Redesigning an antibody against a BlaI/MecI/CopY family regulator

The surface this antibody covers is mostly helical, with polar side chains and lysines set among hydrophobic patches, and loops and strands at its edges. It belongs to a BlaI/MecI/CopY family transcriptional regulator from Eubacteriales.

The target sequence: MLKKTITPIEKKVMMSIWCTDHPMALAELVQTVNNRYGTDWKPQTISTYLAKLVVKKYLRFERAGRVFLYYPEVTQEEFTIHELKDFFEYYDTFNGEDFLNALQESGKLTPEDLAEIKQFLDSSEK

The starting antibody Fv: VH: EVQLQQSGAEVVRSGASVKLSCTASGFTGPYYVVHWVKQRPEKGLEWIGWINSLGDTTYVPKFQGKATMTADTSSNTAYLQLSSLTSEDTAVYYCNAMLLGDKGSSYYWGQGTLVTVSA VL: DIVMTQSQKFMSTSVGDRVSITCKASQNVDEELAWYQQKPGQSPKLMIYSVSNRETGVPDRFTGSGSGTDFTLTISNMQSEDLADYFCQQHSGDTFTFGAGTKLELK

Folding the sequences together gives this model.
């Protein structure tokens, strides 16, 4: 079965959860998401996305007294790997040079990151 | 089995109020969000608003003042009160909820409640 | 307000046909786009959520596609039980709106 994709809004909710060092209940999640992204989303909106993420098996919940706490079932690392795998399934032919050039042009890689990638590739043997 | 059971059909006088109910059962997680939706044949589906288990509400502006949503978490029941009824309020009213079961969550719809406003 | 437009109110079709129903949003809905089926006297039934995910129990002949503001529900190998009204619906942020619907009819 193909893993279910999450929407841009659902990614914002997951990122808020992954970047917080404790499980959160709805009230804190609403504040955390809104503060992180400069939004003013209502609790009902966040509740809906939490439920969708549980259906998609990105989250689980546990009762804690009168509230429910949400825990990630998918780590940020696992999500990143999944996204990369989906990206590569789009292409029948992989061009490593084009991929690395696109990464460098993204502005997301430091010179140190590029050096580490080069070292990994030079040493990568089965 | 997860179900949403709505209260029975209502015939009410113009100018009166009516209170509809929607009771969720068979779910295991939080009682999340209940949406209320109005349907008249010529108008399609119209969103009224939504309410969460904490009592937070959001209304579409057209329904502000017409509709009042409340919830009772002890009975897993959401309510929709419609006030100052006119013939324009004659419709089927649905509740819809994202409910979490043992195998995950889904959107569930109630069977609908027909409200008929008489002169 | 985000307006969801289904430009064709009626579509004539036959069993076995491939049918495509379109929906256009007035602005980006962040892939929070669902498709509902409704038959006379019944409540709406969720078919597709998040653009392309089939709800449990929905046949493989139903596929959703699209991005940004343009979305399509495709029914391959149309069956008689698929004759119904189909609505798109968005839930981006605090807004929740429906398209006016497209009714599938036998030609």
């Amino acid at each position: 079965m193909l893993k279910k994709t999450i929407t841009p809004i659902e990614k914002k909710v997951m990122m808020s959860i992954w970047c917080t060092d404790h499980p959160m209940a709805l009230a804190e999640l609403v504040q955390t998401v809104n503060n992180r992204y400069g939004t003013d989303w209502k609790p009902q909106t966040i509740s809906t996305y939490l439920a969708k993420l549980v259906v998609k098996k990105y989250l689980r919940f546990e009762r804690a007294g009168r509230v429910f706490l949400y825990y990630p079932e998918v780590t940020q690392e696992e999500f990143t790997i999944h996204e990369l795998k989906d990206f590569f399934e789009y292409y029948d032919t992989f061009n490593g040079e084009d991929f690395l050039n696109a990464l460098q042009e993204s502005g997301k890689l430091t010179p140190e990151d590029l050096a580490e990638i080069k070292q990994f590739l030079d040493s990568s043997e089965k | 089995e997860v179900q949403l059971q709505q209260s029975g059909a209502e015939v009410v006088r113009s100018g009166a109020s009516v209170k509809l109910s929607c009771t969720a059962s068979g779910f295991t997680g939080p009682y999340y969000v209940v949406h209320w939706v109005k349907q008249r044949p010529e108008k399609g589906l119209e969103w009224i608003g939504w309410i969460n288990s904490l009592g937070d509400t959001t209304y579409v502006p057209k329904f502000q003042g017409k509709a009042t949503m409340t919830a009772d978490t002890s009975s897993n029941t959401a309510y929709l009160q419609l006030s100052s009824l006119t013939s324009e309020d004659t419709a089927v009213y649905y509740c819809n909820a994202m409910l979490l079961g043992d195998k995950g969550s889904s959107y569930y719809w109630g069977q609908g409640t027909l409200v008929t406003v008489s002169a | 307000d985000i307006v969801m437009t289904q430009s064709q109110k009626f579509m004539s079709t036959s069993v076995g046909d491939r049918v495509s129903i379109t929906c256009k949003a007035s602005q980006n809905v962040d892939e929070e786009l669902a498709w509902y089926q409704q038959k006379p006297g019944q409540s709406p039934k969720l078919m597709i959520y998040s653009v392309s995910n089939r709800e449990t129990g929905v046949p493989d002949r139903f596929t959703g596609s699209g991005s940004g503001t343009d979305f399509t529900l495709t029914i391959s190998n149309m069956q008689s039980e698929d004759l119904a009204d189909y609505f798109c619906q968005q839930h981006s942020g605090d807004t929740f709106t429906f398209g006016a619907g497209t009714k599938l009819e036998l030609k």

Residues are numbered sequentially along each chain. Antibody residues are marked heavy or light, and the rest are the target's. Every structure and binding effect here comes from computation, not experiment.

The first design changes heavy Pro30 to Met in CDR-H1 and heavy Ser105 to Phe in CDR-H3. The proline rests against Phe61 and Phe68, the serine against Val55. Does this make a better binder? No, the prediction is far worse than for the start, with no reliable binding pose. Lost loop rigidity or added bulk could be responsible.

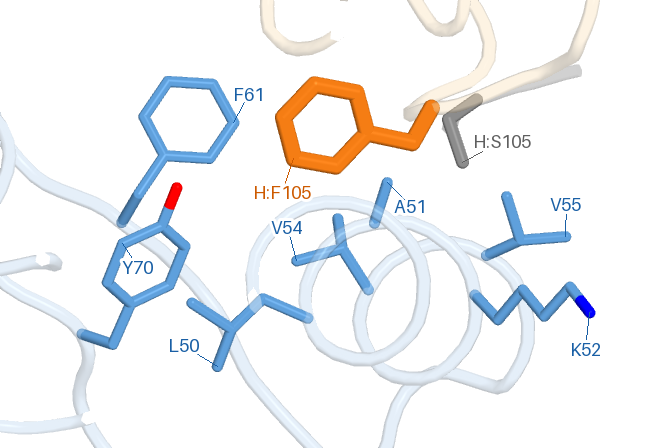
Heavy Ser105 to Phe near Val54 and Val55, overlaid on the earlier pose, with the old side chain gray, the new one orange and the target blue. In every panel, a dashed line is a polar contact in that particular model; a bond that most other predictions lack is treated as absent in the text.

Next come light Glu32 to Asp in CDR-L1 and light Asn53 to Gly in CDR-L2. The glutamate hydrogen-bonds to Thr7, lies against Tyr49 and forms a salt bridge with Lys52, despite nearby Glu10. The asparagine only grazes Lys4, Thr5 and Lys56. Is this variant predicted to bind better? No, much worse, and its placement is uncertain. Aspartate keeps the charge but may be too short to reach the same partners.

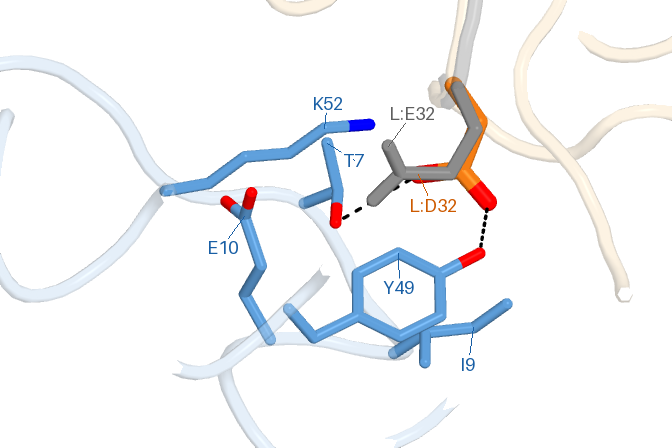
Light Glu32 to Asp among Thr7, Glu10, Tyr49 and Lys52.

Now take heavy Val33 to Ala in CDR-H1, with heavy Gly104 to Ala and heavy Tyr107 to Leu in CDR-H3. The valine contacts Gln44, the glycine brushes Val55 and the tyrosine leans on Lys52. Is this bad news for binding? Yes, predicted binding suffers badly, and no dependable pose emerges. Shrinking two contacting side chains may leave gaps.

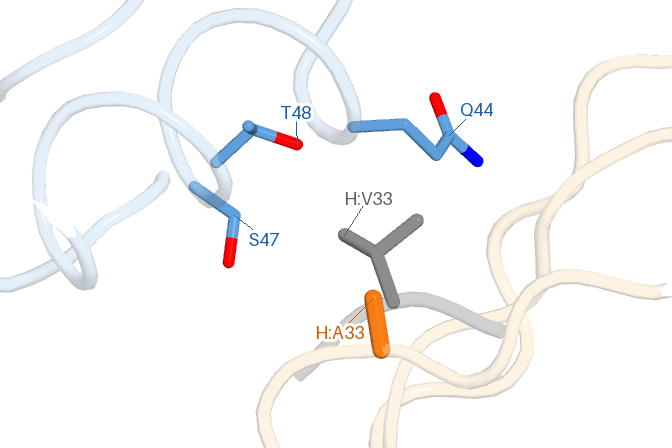
Heavy Val33 to Ala beside Gln44, Ser47 and Thr48.

Light Asn53 to Leu, on its own, replaces the residue that skims Lys4, Thr5 and Lys56. Does it improve the binder? Yes, it is predicted to, and this becomes the best design so far. Leucine settles against Lys4, probably exploiting the hydrocarbon stretch beneath the lysine's charged tip. The gain comes despite a lost hydrogen bond from the light Gly93 backbone to Thr45.

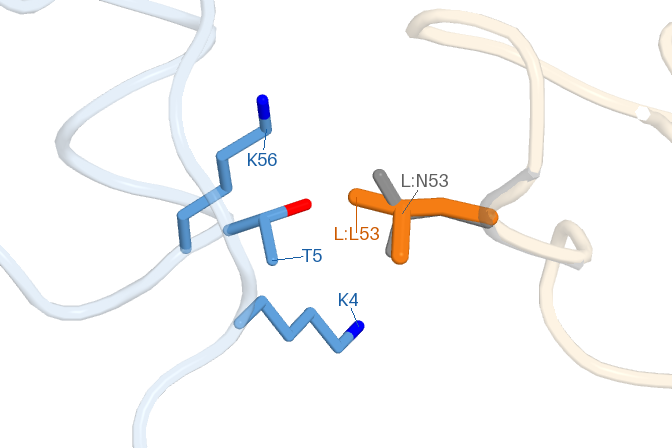
Light Asn53 to Leu beside Lys4, Thr5 and Lys56.

With light Leu53 carried forward, the next substitutions are heavy Thr57 to Ile in CDR-H2 and light Ser92 to Ala in CDR-L3. The threonine hardly meets Gln44, and the serine just reaches Ile9 and Tyr49. Is this the better binder? No, it is predicted to be far worse, without a trustworthy pose. Such faint contacts don't explain the drop.

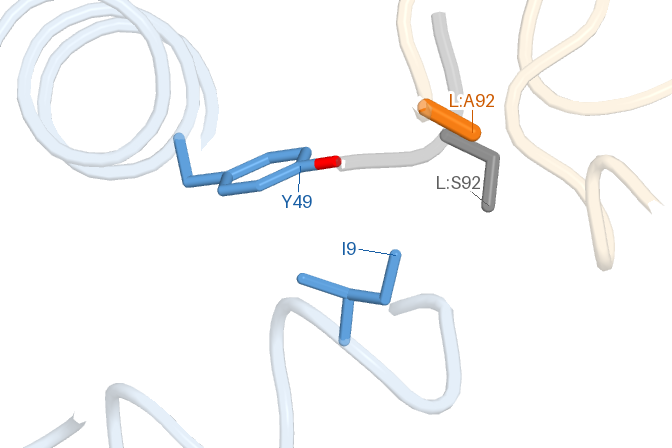
Light Ser92 to Ala near Ile9 and Tyr49.

Heavy Val33 to Leu alters the contact with Gln44, while light Asp94 to Thr changes a CDR-L3 residue that touches Trp41 and Lys42 and hydrogen-bonds to Thr45 and the Lys42 backbone. Does binding suffer? Yes, severely in the prediction, which leaves the pose unresolved. Threonine may not sustain those bonds, or leucine may fit poorly.

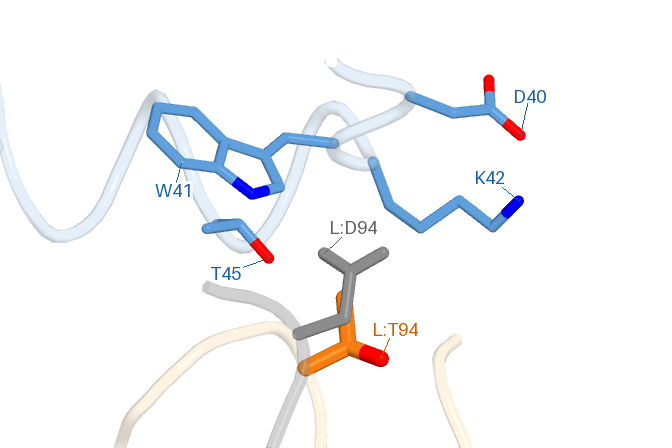
Light Asp94 to Thr near Trp41, Lys42 and Thr45, overlaid on the earlier pose.

Light Glu32 to Asp returns, again shortening the partner of Thr7 and Lys52. It comes with heavy Tyr31 to Phe in CDR-H1 and heavy Asp102 to Pro in CDR-H3, where neither original holds a steady contact. Do these make a better binder? No, a far worse one by prediction, with no clear pose. Both designs containing light Asp32 fare badly, which casts suspicion on it without isolating it.

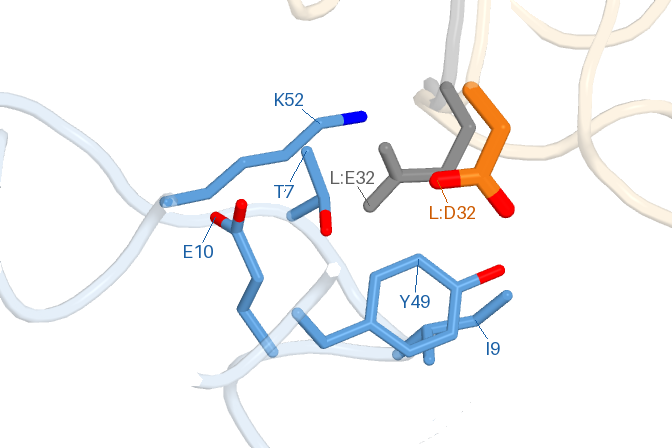
Light Glu32 to Asp near Thr7, Tyr49 and Lys52, overlaid on the earlier pose.

Another design combines heavy Tyr31 to Leu, heavy Gly104 to Ser and light Ser92 to His. The tyrosine has no consistent target partner, the glycine skirts Val55, and the serine grazes Ile9 and Tyr49. Is it predicted to be better? No, much worse, and it cannot be placed with confidence. The contacts say little, though the two small residues may have no room to grow.

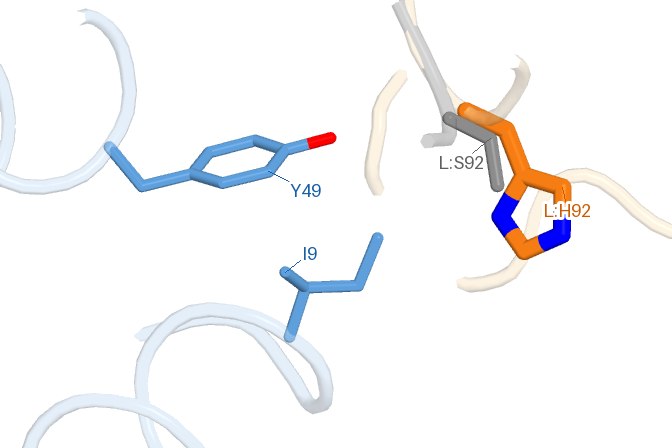
Light Ser92 to His near Ile9 and Tyr49, overlaid on the earlier pose.

Heavy Ser106 to Arg replaces a CDR-H3 residue just touching Val55, and light Asp30 to Gly removes a CDR-L1 side chain resting on Ile9. Is that bad news? Yes, modelled binding falls sharply and the pose is uncertain. Glycine likely gives up packing, and arginine may be unwelcome on a lysine-rich face.

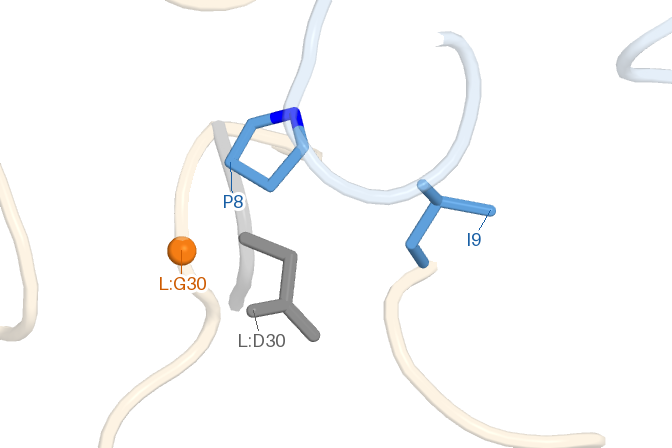
Light Asp30 to Gly beside Pro8 and Ile9, overlaid on the earlier pose.

Heavy Gly101 to Asn changes a CDR-H3 position with no lasting target contact, and light Leu53 to Tyr changes the residue lying on Lys4. Does the binder improve? No, it is predicted to be far worse, with no settled pose. The ring may be too bulky, or the heavy loop may need glycine's flexibility.

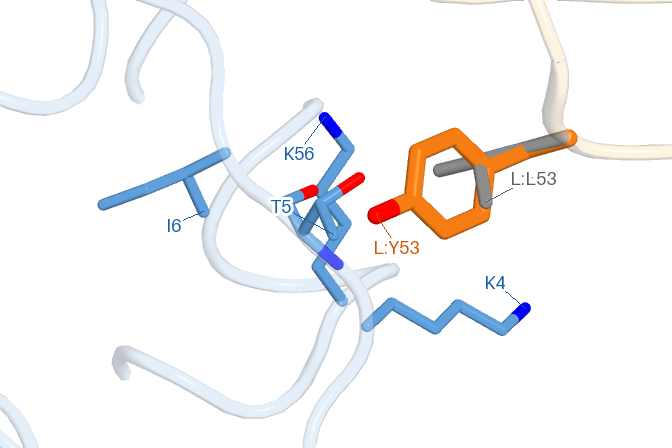
Light Leu53 to Tyr near Lys4 and Lys56, overlaid on the earlier pose.

Heavy Asp56 to Leu is a lone substitution in CDR-H2, where the aspartate's backbone hydrogen-bonds to Gln44. Is this variant the better binder? No, it is predicted to be much worse and lacks a reliable pose. Leucine has the same backbone atoms, so the contact alone doesn't explain this. Aspartate may help hold the loop in shape.

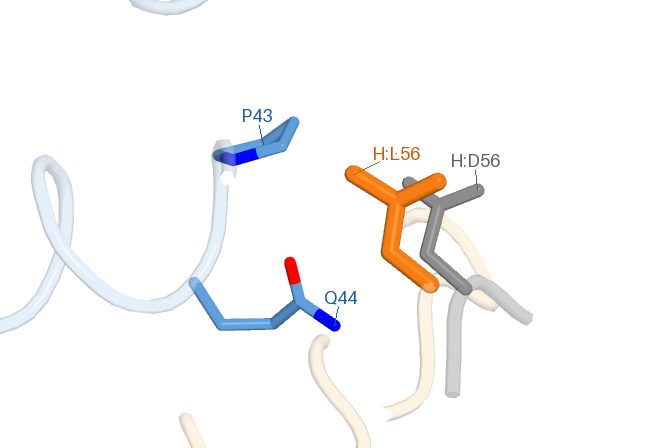
Heavy Asp56 to Leu near Pro43 and Gln44, overlaid on the earlier pose.

Next are heavy Val33 to Arg, light Asp30 to Glu and light His91 to Tyr. The valine meets Gln44 and the aspartate Ile9, while the CDR-L3 histidine touches Thr48 and bonds through its backbone to Tyr49. Do they hurt binding? Yes, the predicted loss is large, with no convincing pose. All three side chains grow, so crowding is plausible.

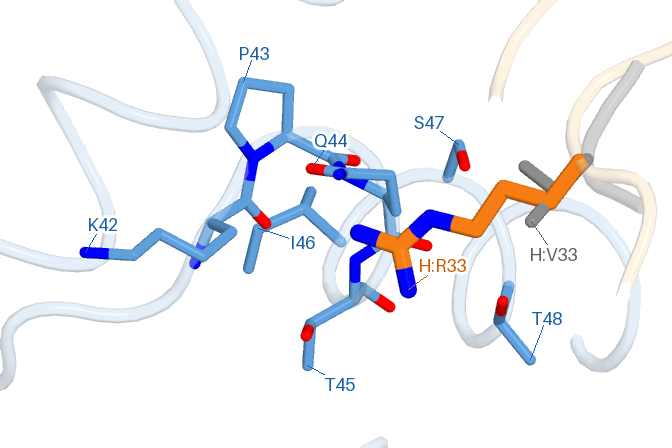
Heavy Val33 to Arg near Gln44, Ser47 and Thr48, overlaid on the earlier pose.

Heavy Val33 to Asn changes that same neighbor of Gln44, together with light Gly93 to Leu in CDR-L3, where the backbone hydrogen-bonds to Tyr49. Does this make a better binder? Yes, by prediction, and both substitutions join the best design so far. Asparagine hydrogen-bonds to Thr48 and to the side chain and backbone of Gln44. Leucine keeps the Tyr49 bond and nestles against Ile9, Trp41 and Thr45, although light Asp94 loses hold of Trp41 and Lys42. A compact amide seems to suit the polar spot and leucine the greasier one, but their contributions cannot be separated.

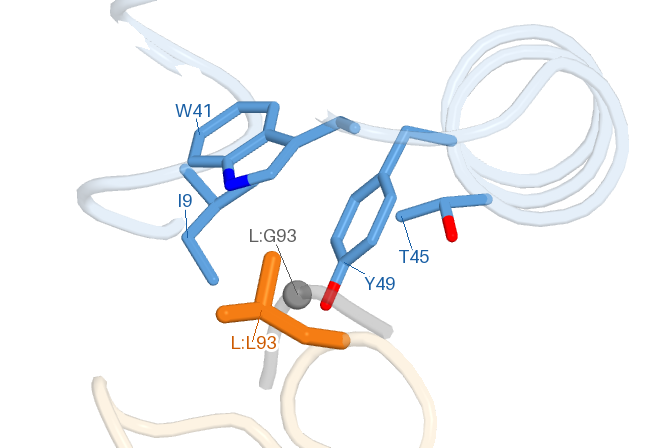
Light Gly93 to Leu among Ile9, Trp41, Thr45 and Tyr49.

On that background come heavy Pro30 to Asn, heavy Leu100 to Phe and heavy Tyr107 to Gly. The proline lies on Phe61 and Phe68, the CDR-H3 leucine on Ala51, Val54 and Phe61, and the tyrosine now has no stable contact. Is this predicted to bind better? No, far worse, and the pose is in doubt. Disturbing both residues that cover Phe61 may spoil a snug hydrophobic fit.

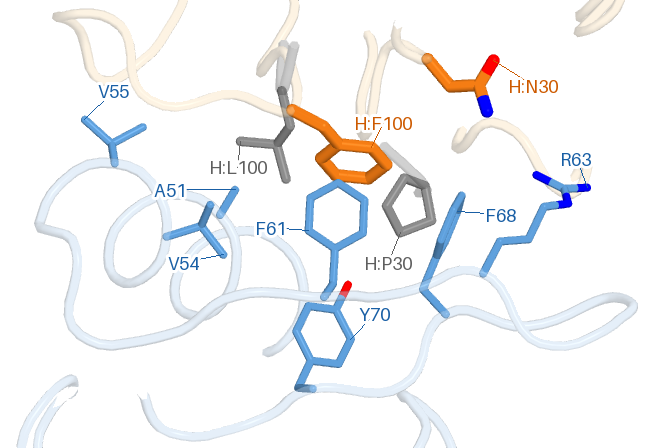
Heavy Leu100 to Phe and heavy Pro30 to Asn near Val54, Phe61 and Phe68.

Heavy Met98 to Leu changes a CDR-H3 residue touching Ala51 and Lys52. With it come heavy Tyr107 to Trp and light Phe96 to Met, replacing residues without steady target contacts. Is this bad news? No, good news: predicted binding rises, and all three are kept. Leucine retains both contacts, tryptophan reaches Thr48, and methionine makes no consistent contact. The larger ring may fill spare space, though no substitution is tested alone.

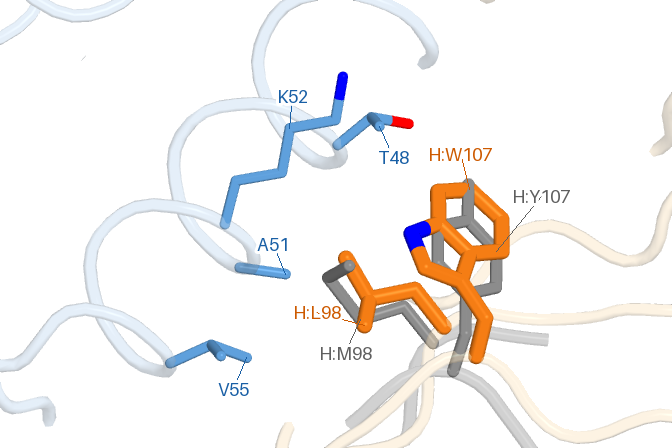
Heavy Met98 to Leu and heavy Tyr107 to Trp near Thr48, Ala51 and Lys52.

That design is the best overall, predicted to bind far better than the start, with a confidently modelled interface. It carries heavy Asn33, Leu98 and Trp107, and light Leu53, Leu93 and Met96.

Its sequence: VH: EVQLQQSGAEVVRSGASVKLSCTASGFTGPYYNVHWVKQRPEKGLEWIGWINSLGDTTYVPKFQGKATMTADTSSNTAYLQLSSLTSEDTAVYYCNALLLGDKGSSWYWGQGTLVTVSA VL: DIVMTQSQKFMSTSVGDRVSITCKASQNVDEELAWYQQKPGQSPKLMIYSVSLRETGVPDRFTGSGSGTDFTLTISNMQSEDLADYFCQQHSLDTMTFGAGTKLELK

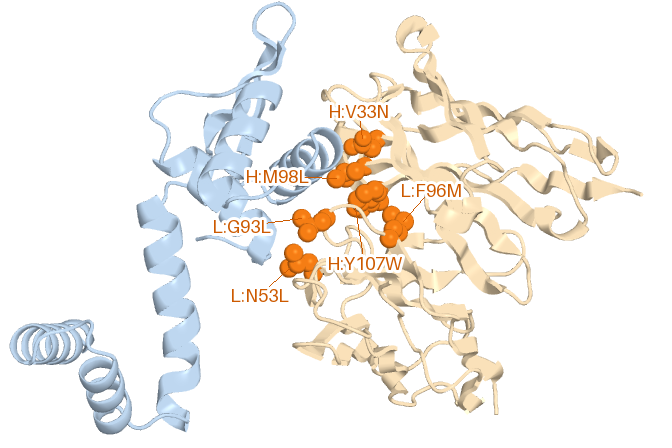
The final complex, with the target pale blue, the antibody pale orange and side chains that differ from the start as orange spheres.

The predictions favor polar partners around the target's Gln44, Ser47 and Thr48. Heavy Asn33 hydrogen-bonds to all three in the final model, while heavy Thr58 and the heavy Asp56 backbone also bond to Gln44. Light Glu32 supplies a long acidic side chain for Thr7, Tyr49 and Lys52.

Elsewhere they favor fitted hydrophobic groups: heavy Pro30 on Phe61 and Phe68, heavy Leu98 and Leu100 around Ala51, heavy Trp107 on Thr48, light Leu93 against Ile9 and Trp41, and light Leu53 along Lys4 and Lys56.

The clearest thing to avoid is leucine at heavy 56. Shortening light Glu32, replacing heavy Pro30 and enlarging the small residues at heavy 104 to 106 also look risky, though those warnings rest on designs with several substitutions at once.